# A nanobody against a Piscirickettsiaceae single-stranded DNA-binding protein

The target was a single-stranded DNA-binding protein from Piscirickettsiaceae, possibly one domain of the full protein. Its site consisted mainly of β-strands and neighboring loops, with exposed aromatic side chains among polar and charged ones.

Target sequence: MTTTANNNQANFFNLHLTGLAYVNRMREVKPKKGNPFTSVTLAFLRGSSDDVEYTYVDCIVRGSDALSLLQQWQESISDQQKVLVTAKVGDIFPEAFEHNNKTYASIKGRLLTIDMMKVNGDLVFEAEKLSKTDYFKKQNPTVTLDPQDPELKTREAWLANVGYEQISDFEWKL

The starting binder was a nanobody of 113 residues, numbered here sequentially rather than by an antibody convention.

Starting sequence: DVQLQASGGGSVQAGGSLRLSCVASQNVFDKLFSGWYRQVPGSQRERVALIIKNSPEYAGSVEGRFTISRDNAKNSIYLQMNNLKPEDSAVYYCRADFYGTYWGQGTQVTVSS

Here is the predicted structure of the unmutated complex.
């Protein structure tokens, strides 16, 4: 018996690959079912700088910021210019395929973020790099403390020191 | 199956020139990484000249004397070697990298004093 599954929500396990890669083969894919999407091949650098080897990752581009950045530079990618990125790819899995009686290996995944891009050695994009404190503040504009926390006073002192204001007995806000 | 065929080696006196060629059985040189390495018996292969995408890079010992080039219509890369020196004597191997690493069979270059 087939049952109807509710699949309006995508939850991914955090199996990620992060590294430095050249961007190749940016293309629009028009599947038989579903909407067009952008695909790209990332050649991640591995080994030593004196003997570089590559791990190929074929990605569906899923991050909207990453897609916009790739589109901005798509002519450079198509012209085989050196487009180098620091990227995070999620939901990775291996794929073996045959072509002309030779087996090839690649990794498939979902391109989530690009944190840095250089084109022909020139830095053209870099994501904001935050200290641990600034990252915490960005992610937690409001903090609620546990009244039963044995370290409550230490946490309150830290919050005050980094710029939070206490708005109630256990709530702090930037 | 990707096959690389290297040619153009030979004997030449110091100061002379040679042009190496490498032909691929399919279109692999315009994908990511290709180039020339060389090896003297008893040593590891060493980088001579590479093209990464469209950007050539050279080992310091050959910069200014060697020029790598590519002809995508002929599935070929070339190494123009000018002002050759006895220390350039080696077997020269072409390489391409696209979902794996492929090597040519090598071509001997011998430079005499």
């Amino acid at each position: 018996m087939t049952t109807t599954a509710n699949n309006n929500q995508a939850n991914f396990f955090n199996l990620h690959l992060t590294g430095l890669a050249y961007v190749n083969r940016m293309r629009e894919v028009k599947p038989k079912k579903g909407n067009p999407f952008t695909s790209v091949t990332l050649a991640f650098l591995r080994g030593s700088s004196d003997d570089v080897e590559y791990t190929y990752v074929d990605c569906i581009v899923r991050g909207s910021d990453a897609l916009s950045l790739l589109q901005q530079w798509q002519e450079s990618i198509s012209d085989q210019q050196k487009v180098l990125v620091t990227a995070k790819v999620g939901d990775i899995f291996p794929e073996a395929f045959e072509h002309n009686n030779k087996t090839y290996a690649s990794i498939k995944g979902r391109l989530l973020t690009i944190d840095m891009m250089k084109v022909n050695g020139d830095l053209v994009f870099e994501a904001e790099k935050l200290s641990k404190t600034d990252y915490f503040k960005k992610q937690n504009p409001t903090v609620t403390l546990d009244p039963q926390d044995p370290e409550l006073k230490t946490r309150e002192a830290w919050l005050a020191n980094v710029g939070y204001e206490q708005i109630s007995d256990f709530e702090w806000k930037l | 199956d990707v096959q690389l065929q290297a040619s153009g080696g030979g004997s030449v006196q110091a100061g002379g020139s040679l042009r190496l060629s490498c032909v691929a059985s399919q279109n692999v040189f315009d994908k990511l990484f290709s180039g020339w390495y060389r090896q003297v018996p008893g040593s590891q292969r060493e980088r001579v000249a590479l093209i990464i995408k469209n950007s050539p890079e050279y080992a310091g010992s050959v910069e200014g004397r060697f020029t790598i080039s590519r002809d995508n219509a002929k599935n070929s890369i070339y190494l123009q070697m000018n002002n050759l020196k006895p220390e350039d004597s080696a077997v020269y191997y072409c390489r391409a990298d696209f979902y794996g690493t492929y090597w040519g069979q090598g071509t001997q270059v011998t430079v005499s004093s």

All structures and binding effects described here were computed, and would need experiments to confirm them.

In the starting model, the binder's CDR1 lay against target Y22, A43, Y54 and Y56. CDR2 met target Y22–N24 and D79–K82, while CDR3 reached target Y56, D58, F97, Y104 and S106.

## 1. L32F

L32F was predicted to be an affinity-enhancing replacement. In CDR1, leucine had rested against target Y22, A43, Y54 and Y56, and phenylalanine kept the same partners. Elsewhere, binder K53 lost a hydrogen bond to the target V23 backbone, and binder Y99 lost contact with target Y104. The contacts alone did not explain the gain, although a broad ring may fit better among tyrosines. F32 was carried forward.

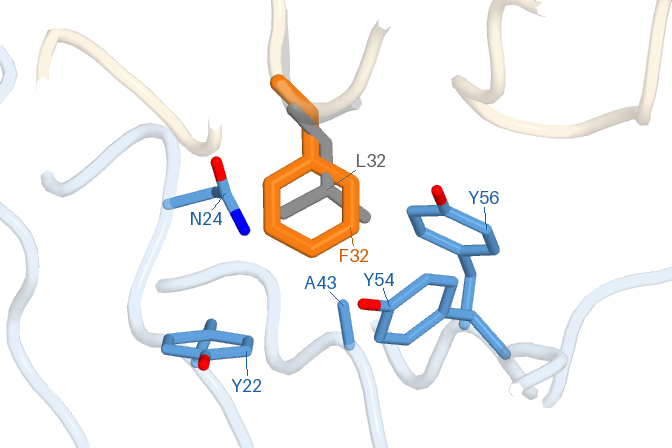
L32F beside target Y22, N24, A43, Y54 and Y56, with the old side chain gray, the new one orange and target residues blue. In every panel, a dashed line is a polar contact in that particular model; the description keeps to bonds found in a majority of the models.

## 2. K53L/G100E

Relative to the best design so far, K53L/G100E seemed in the model to favor complex formation strongly. In CDR2, lysine had hydrogen-bonded to target N24 and Q80 and touched Q81. Leucine gave up those interactions and packed against target Y22, N24 and Q80. In CDR3, glycine had only grazed target Y56, whereas glutamate formed a salt bridge with target K102 and lay against Y104.

CDR1 also adjusted, with binder F32 exchanging target Y22 and Y54 for T41, and the binder K31 backbone bonding to target N24. Both nonpolar packing and charge pairing could have helped, but their shares could not be separated. Both replacements were kept.

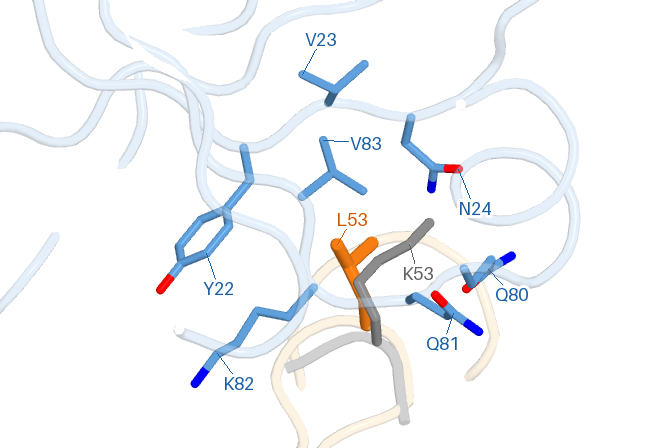
K53L with target Y22, V23, N24 and Q80–V83.

## 3. I52M

Introduced into the best design so far, I52M produced a large loss in predicted binding. Methionine touched target Y22 and K82, as this CDR2 isoleucine had. Nearby, binder F32 moved from target N24 and T41 toward Y22 and Y54, and binder F33 lost target Y22. The longer, more flexible side chain may have disturbed CDR1 packing. I52 stayed.

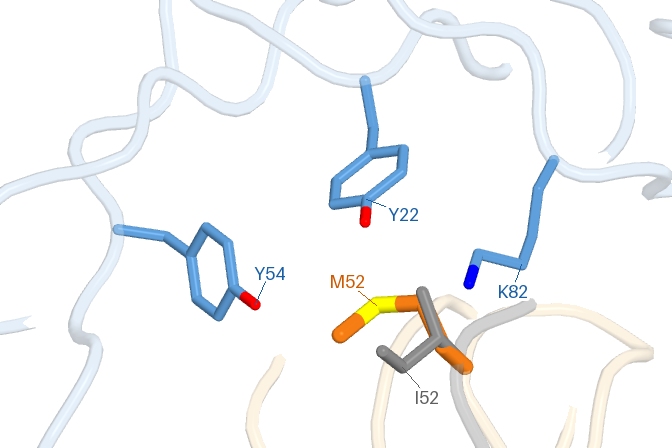
I52M with target Y22, Y54 and K82.

## 4. F32L/Y99P

The model indicated that F32L/Y99P greatly weakened the interface, and it gave no reliable pose. Binder F32 had contacted target N24, R25, T41, A43 and Y56. Binder Y99, in CDR3, had hydrogen-bonded to target R25 and D58 and packed against Y56, F97, Y104 and S106. Leucine had been tolerated in the starting design, which cast suspicion on the proline, but this candidate could not apportion the loss. Neither replacement was kept.

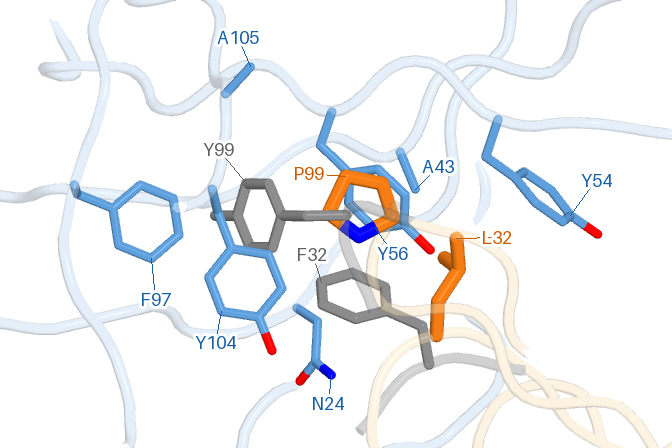
F32L/Y99P laid onto the earlier design's pose, with target N24, A43, Y54, Y56, F97, Y104 and A105.

## 5. F33P

F33P was computed to be a strongly affinity-reducing change. This CDR1 phenylalanine had covered target Y22, A43 and Y54, while proline reached only Y54. Binder F32 also lost target N24 and T41, and the binder D30 backbone lost its hydrogen bond to target Q80. Proline probably both shrank the contact surface and constrained the loop. F33 was retained.

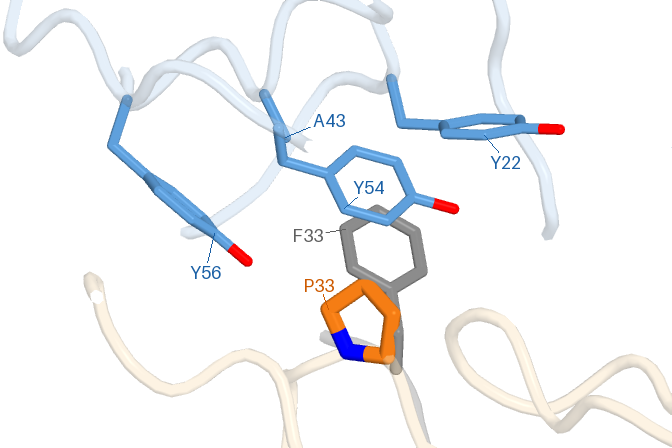
F33P with target Y22, A43, Y54 and Y56.

## 6. Y99N

Compared with the best design so far, Y99N appeared to disfavor the modelled complex heavily, leaving no dependable pose. Asparagine can form hydrogen bonds, but it is much shorter than tyrosine and has no ring. It presumably could not reach target D58 while also packing among target Y56, F97 and Y104, a limitation that proline shared. Y99 remained.

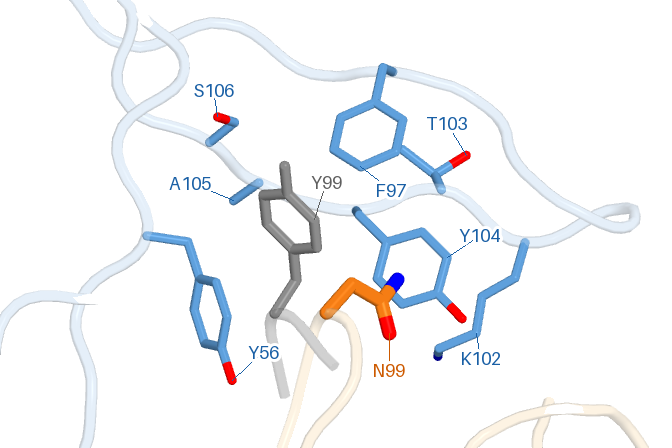
Y99N laid onto the earlier design's pose, with target Y56, F97 and K102–S106.

## 7. F98L

F98L brought a large loss in predicted binding, and the candidate could not be placed with confidence. The CDR3 phenylalanine had rested on target H99 and Y104. Because leucine is also hydrophobic, the result suggested that these two rings called for a larger, flatter partner. F98 was kept.

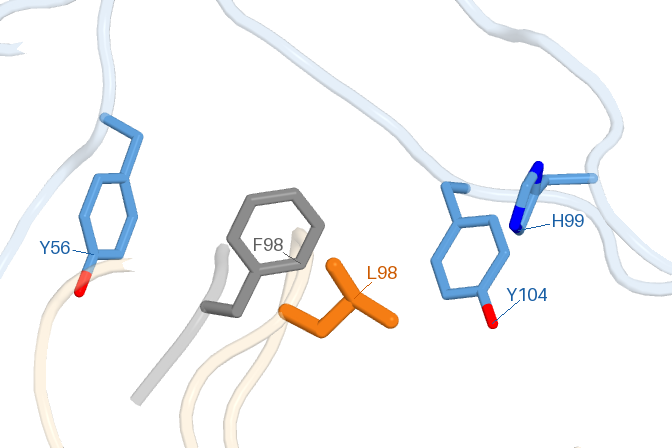
F98L with target Y56, H99 and Y104.

## 8. F32D

According to the model, F32D severely weakened the interface, and no convincing pose emerged. Aspartate removed the ring that had lain against target T41, A43 and Y56. Although target R25 was nearby, a carboxylate was probably costly to bury in this partly nonpolar patch. The replacement was discarded.

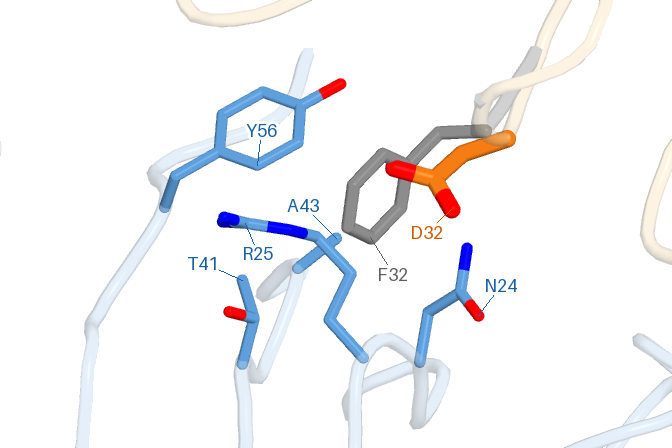
F32D laid onto the earlier design's pose, with target N24, R25, T41, A43 and Y56.

## 9. L53V/E100Q

L53V/E100Q was predicted to reduce affinity sharply, and its pose was uncertain. Valine shortened the side chain that had spanned target Y22, N24 and Q80, while glutamine removed the charge that had paired with target K102. Either could have been responsible, so the pair did not establish which mattered more. L53 and E100 stayed.

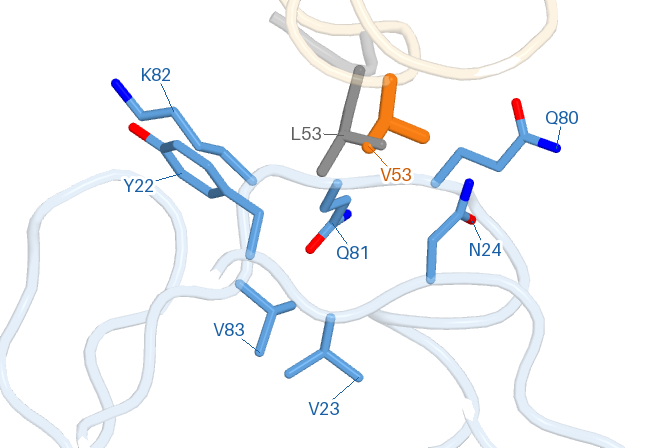
L53V with target Y22, V23, N24 and Q80–V83.

## 10. D97L

Relative to the best design so far, D97L seemed to disfavor complex formation in the prediction. The CDR3 aspartate had made only glancing contact with target Y54 and Y56. Leucine packed against Y54 and hydrogen-bonded through its backbone to Y56, while binder R95 gained salt bridges to target D51 and E53. However, binder F32 lost target N24 and T41, and binder D30 lost its bond to target Q80. These CDR1 losses may have outweighed the additions, and D97 was retained.

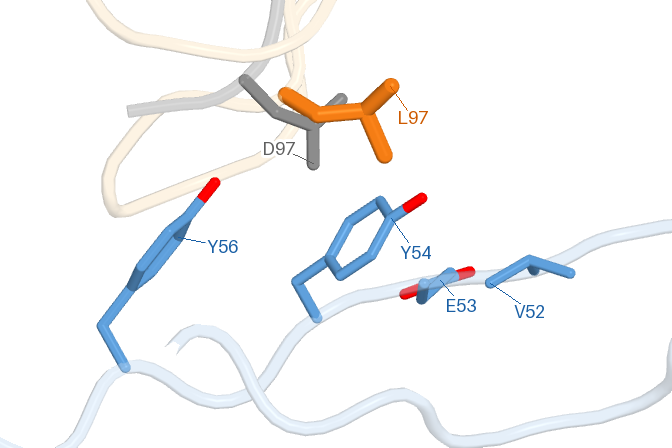
D97L with target V52, E53, Y54 and Y56.

## 11. L53H

Introducing L53H caused a large drop in computed binding. Histidine hydrogen-bonded to target N24 and the Q81 backbone, but lacked leucine's contact with target Y22. Binder F32 also lost target A43, and binder D30 its bond to target Q80. As with the original lysine, polar bonds here seemed less valuable than nonpolar packing against Y22. Leucine stayed.

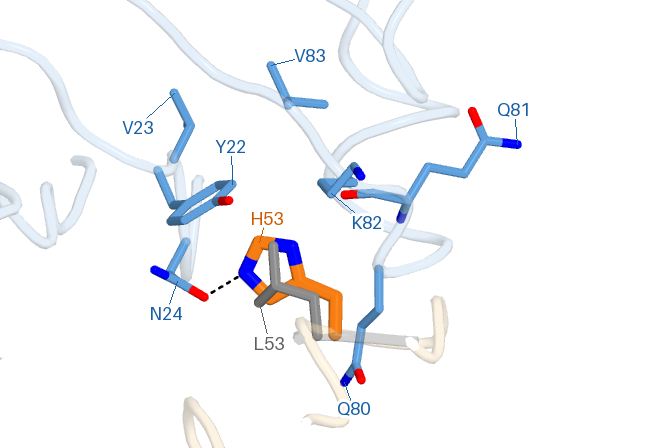
L53H with target Y22, V23, N24 and Q80–V83.

## 12. F32Y

The model suggested that F32Y greatly weakened the interface, with no trustworthy pose. Tyrosine added only a hydroxyl to the ring that had sat among target N24, R25, T41, A43 and Y56. That group may have lacked room or a hydrogen-bonding partner. Together with the aspartate result, this pointed to a preference for nonpolar side chains, and F32 remained.

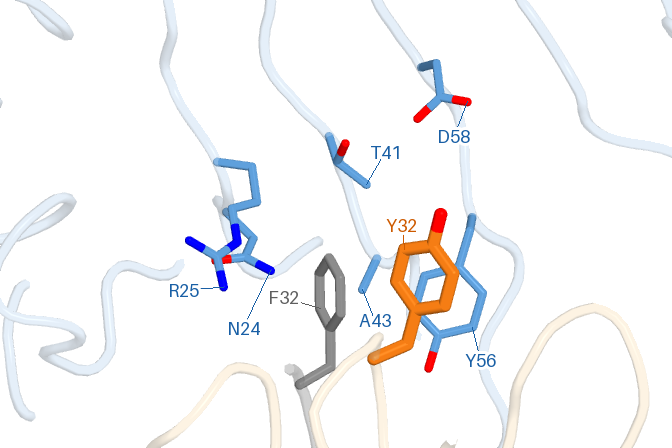
F32Y with target N24, R25, T41, A43, Y56 and D58.

## 13. D30Q/I52V

D30Q/I52V was an affinity-reducing change in the prediction. Glutamine preserved the CDR1 backbone hydrogen bond to target Q80, and valine still touched target Y22 and K82. Target E53 gained a salt bridge with binder R95 but also came close to the like-charged binder D97. These contacts gave no clear explanation or way to single out one replacement. Both were dropped.

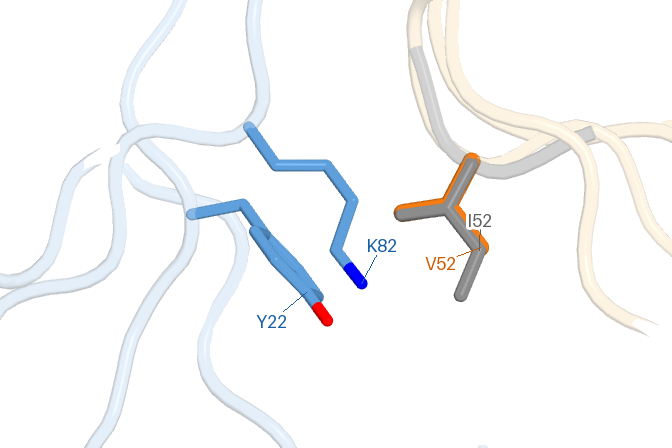
I52V with target Y22 and K82.

## 14. K31F

Against the best design so far, K31F appeared to favor the modelled complex. The CDR1 lysine had contributed only a backbone hydrogen bond to target N24. Phenylalanine kept that bond and added packing against target R25, T41 and Y56. Binder F32 gained target Y22 and V23, although binder F33 lost Y22 and A43, and binder D30 now bonded to target Q80 through its side chain. The ring probably used an unoccupied surface while removing a positive charge near R25. F31 was carried forward.

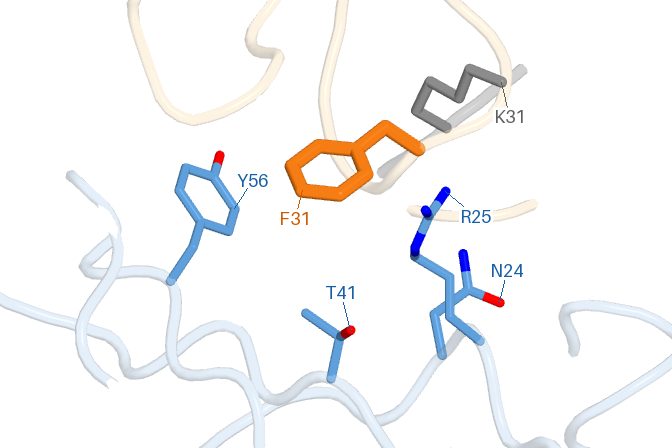
K31F with target N24, R25, T41 and Y56.

## 15. D97F

Added to the best design so far, D97F produced a loss in predicted binding. By this stage, the aspartate touched and hydrogen-bonded to target Y56. Phenylalanine packed against target Y54 and Y56 and bonded to Y56 through its backbone, but binder F31 lost target T41. As with leucine, a bulkier hydrophobic group here may have come at the expense of CDR1 packing. D97 stayed.

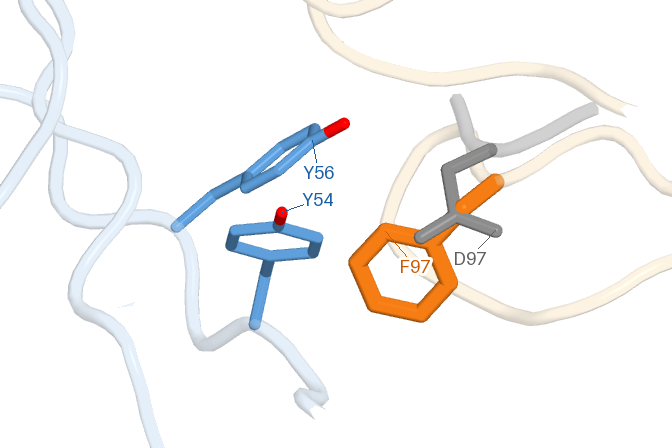
D97F with target Y54 and Y56.

## What the predictions favored

The best design overall was candidate 14, carrying K31F/L32F/K53L/G100E. It had a confidently modelled interface and was predicted to bind far better than the starting nanobody.

Final sequence: DVQLQASGGGSVQAGGSLRLSCVASQNVFDFFFSGWYRQVPGSQRERVALIILNSPEYAGSVEGRFTISRDNAKNSIYLQMNNLKPEDSAVYYCRADFYETYWGQGTQVTVSS

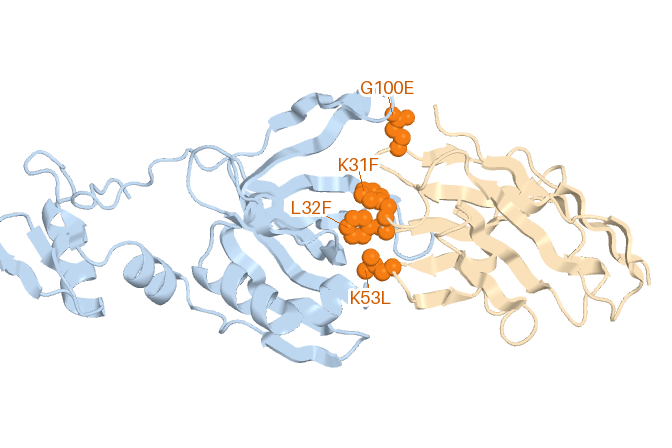
The final complex, with the target pale blue, the binder pale orange and side chains that differ from the start shown as orange spheres.

The predictions favored an aromatic center. Binder F31 and F32 covered the target surface around N24, T41 and Y56, with F33 against target Y54. Binder F98 met target H99 and Y104, while binder Y99 combined ring packing with a hydrogen bond to target D58. Beside target Y22, isoleucine suited binder position 52 and leucine suited position 53.

Charge pairs surrounded this center, joining binder E100, E57 and R95 to target K102, K82 and E53, respectively, although none was tested alone. Binder position 97 did best as a small, polar aspartate beside target Y56.

The predictions argued against polar groups at binder positions 32 and 53, methionine at 52, proline at 33, loss of the rings at 98 and 99, and hydrophobic bulk at 97. New contacts generally did not pay when they came at the cost of CDR1 packing.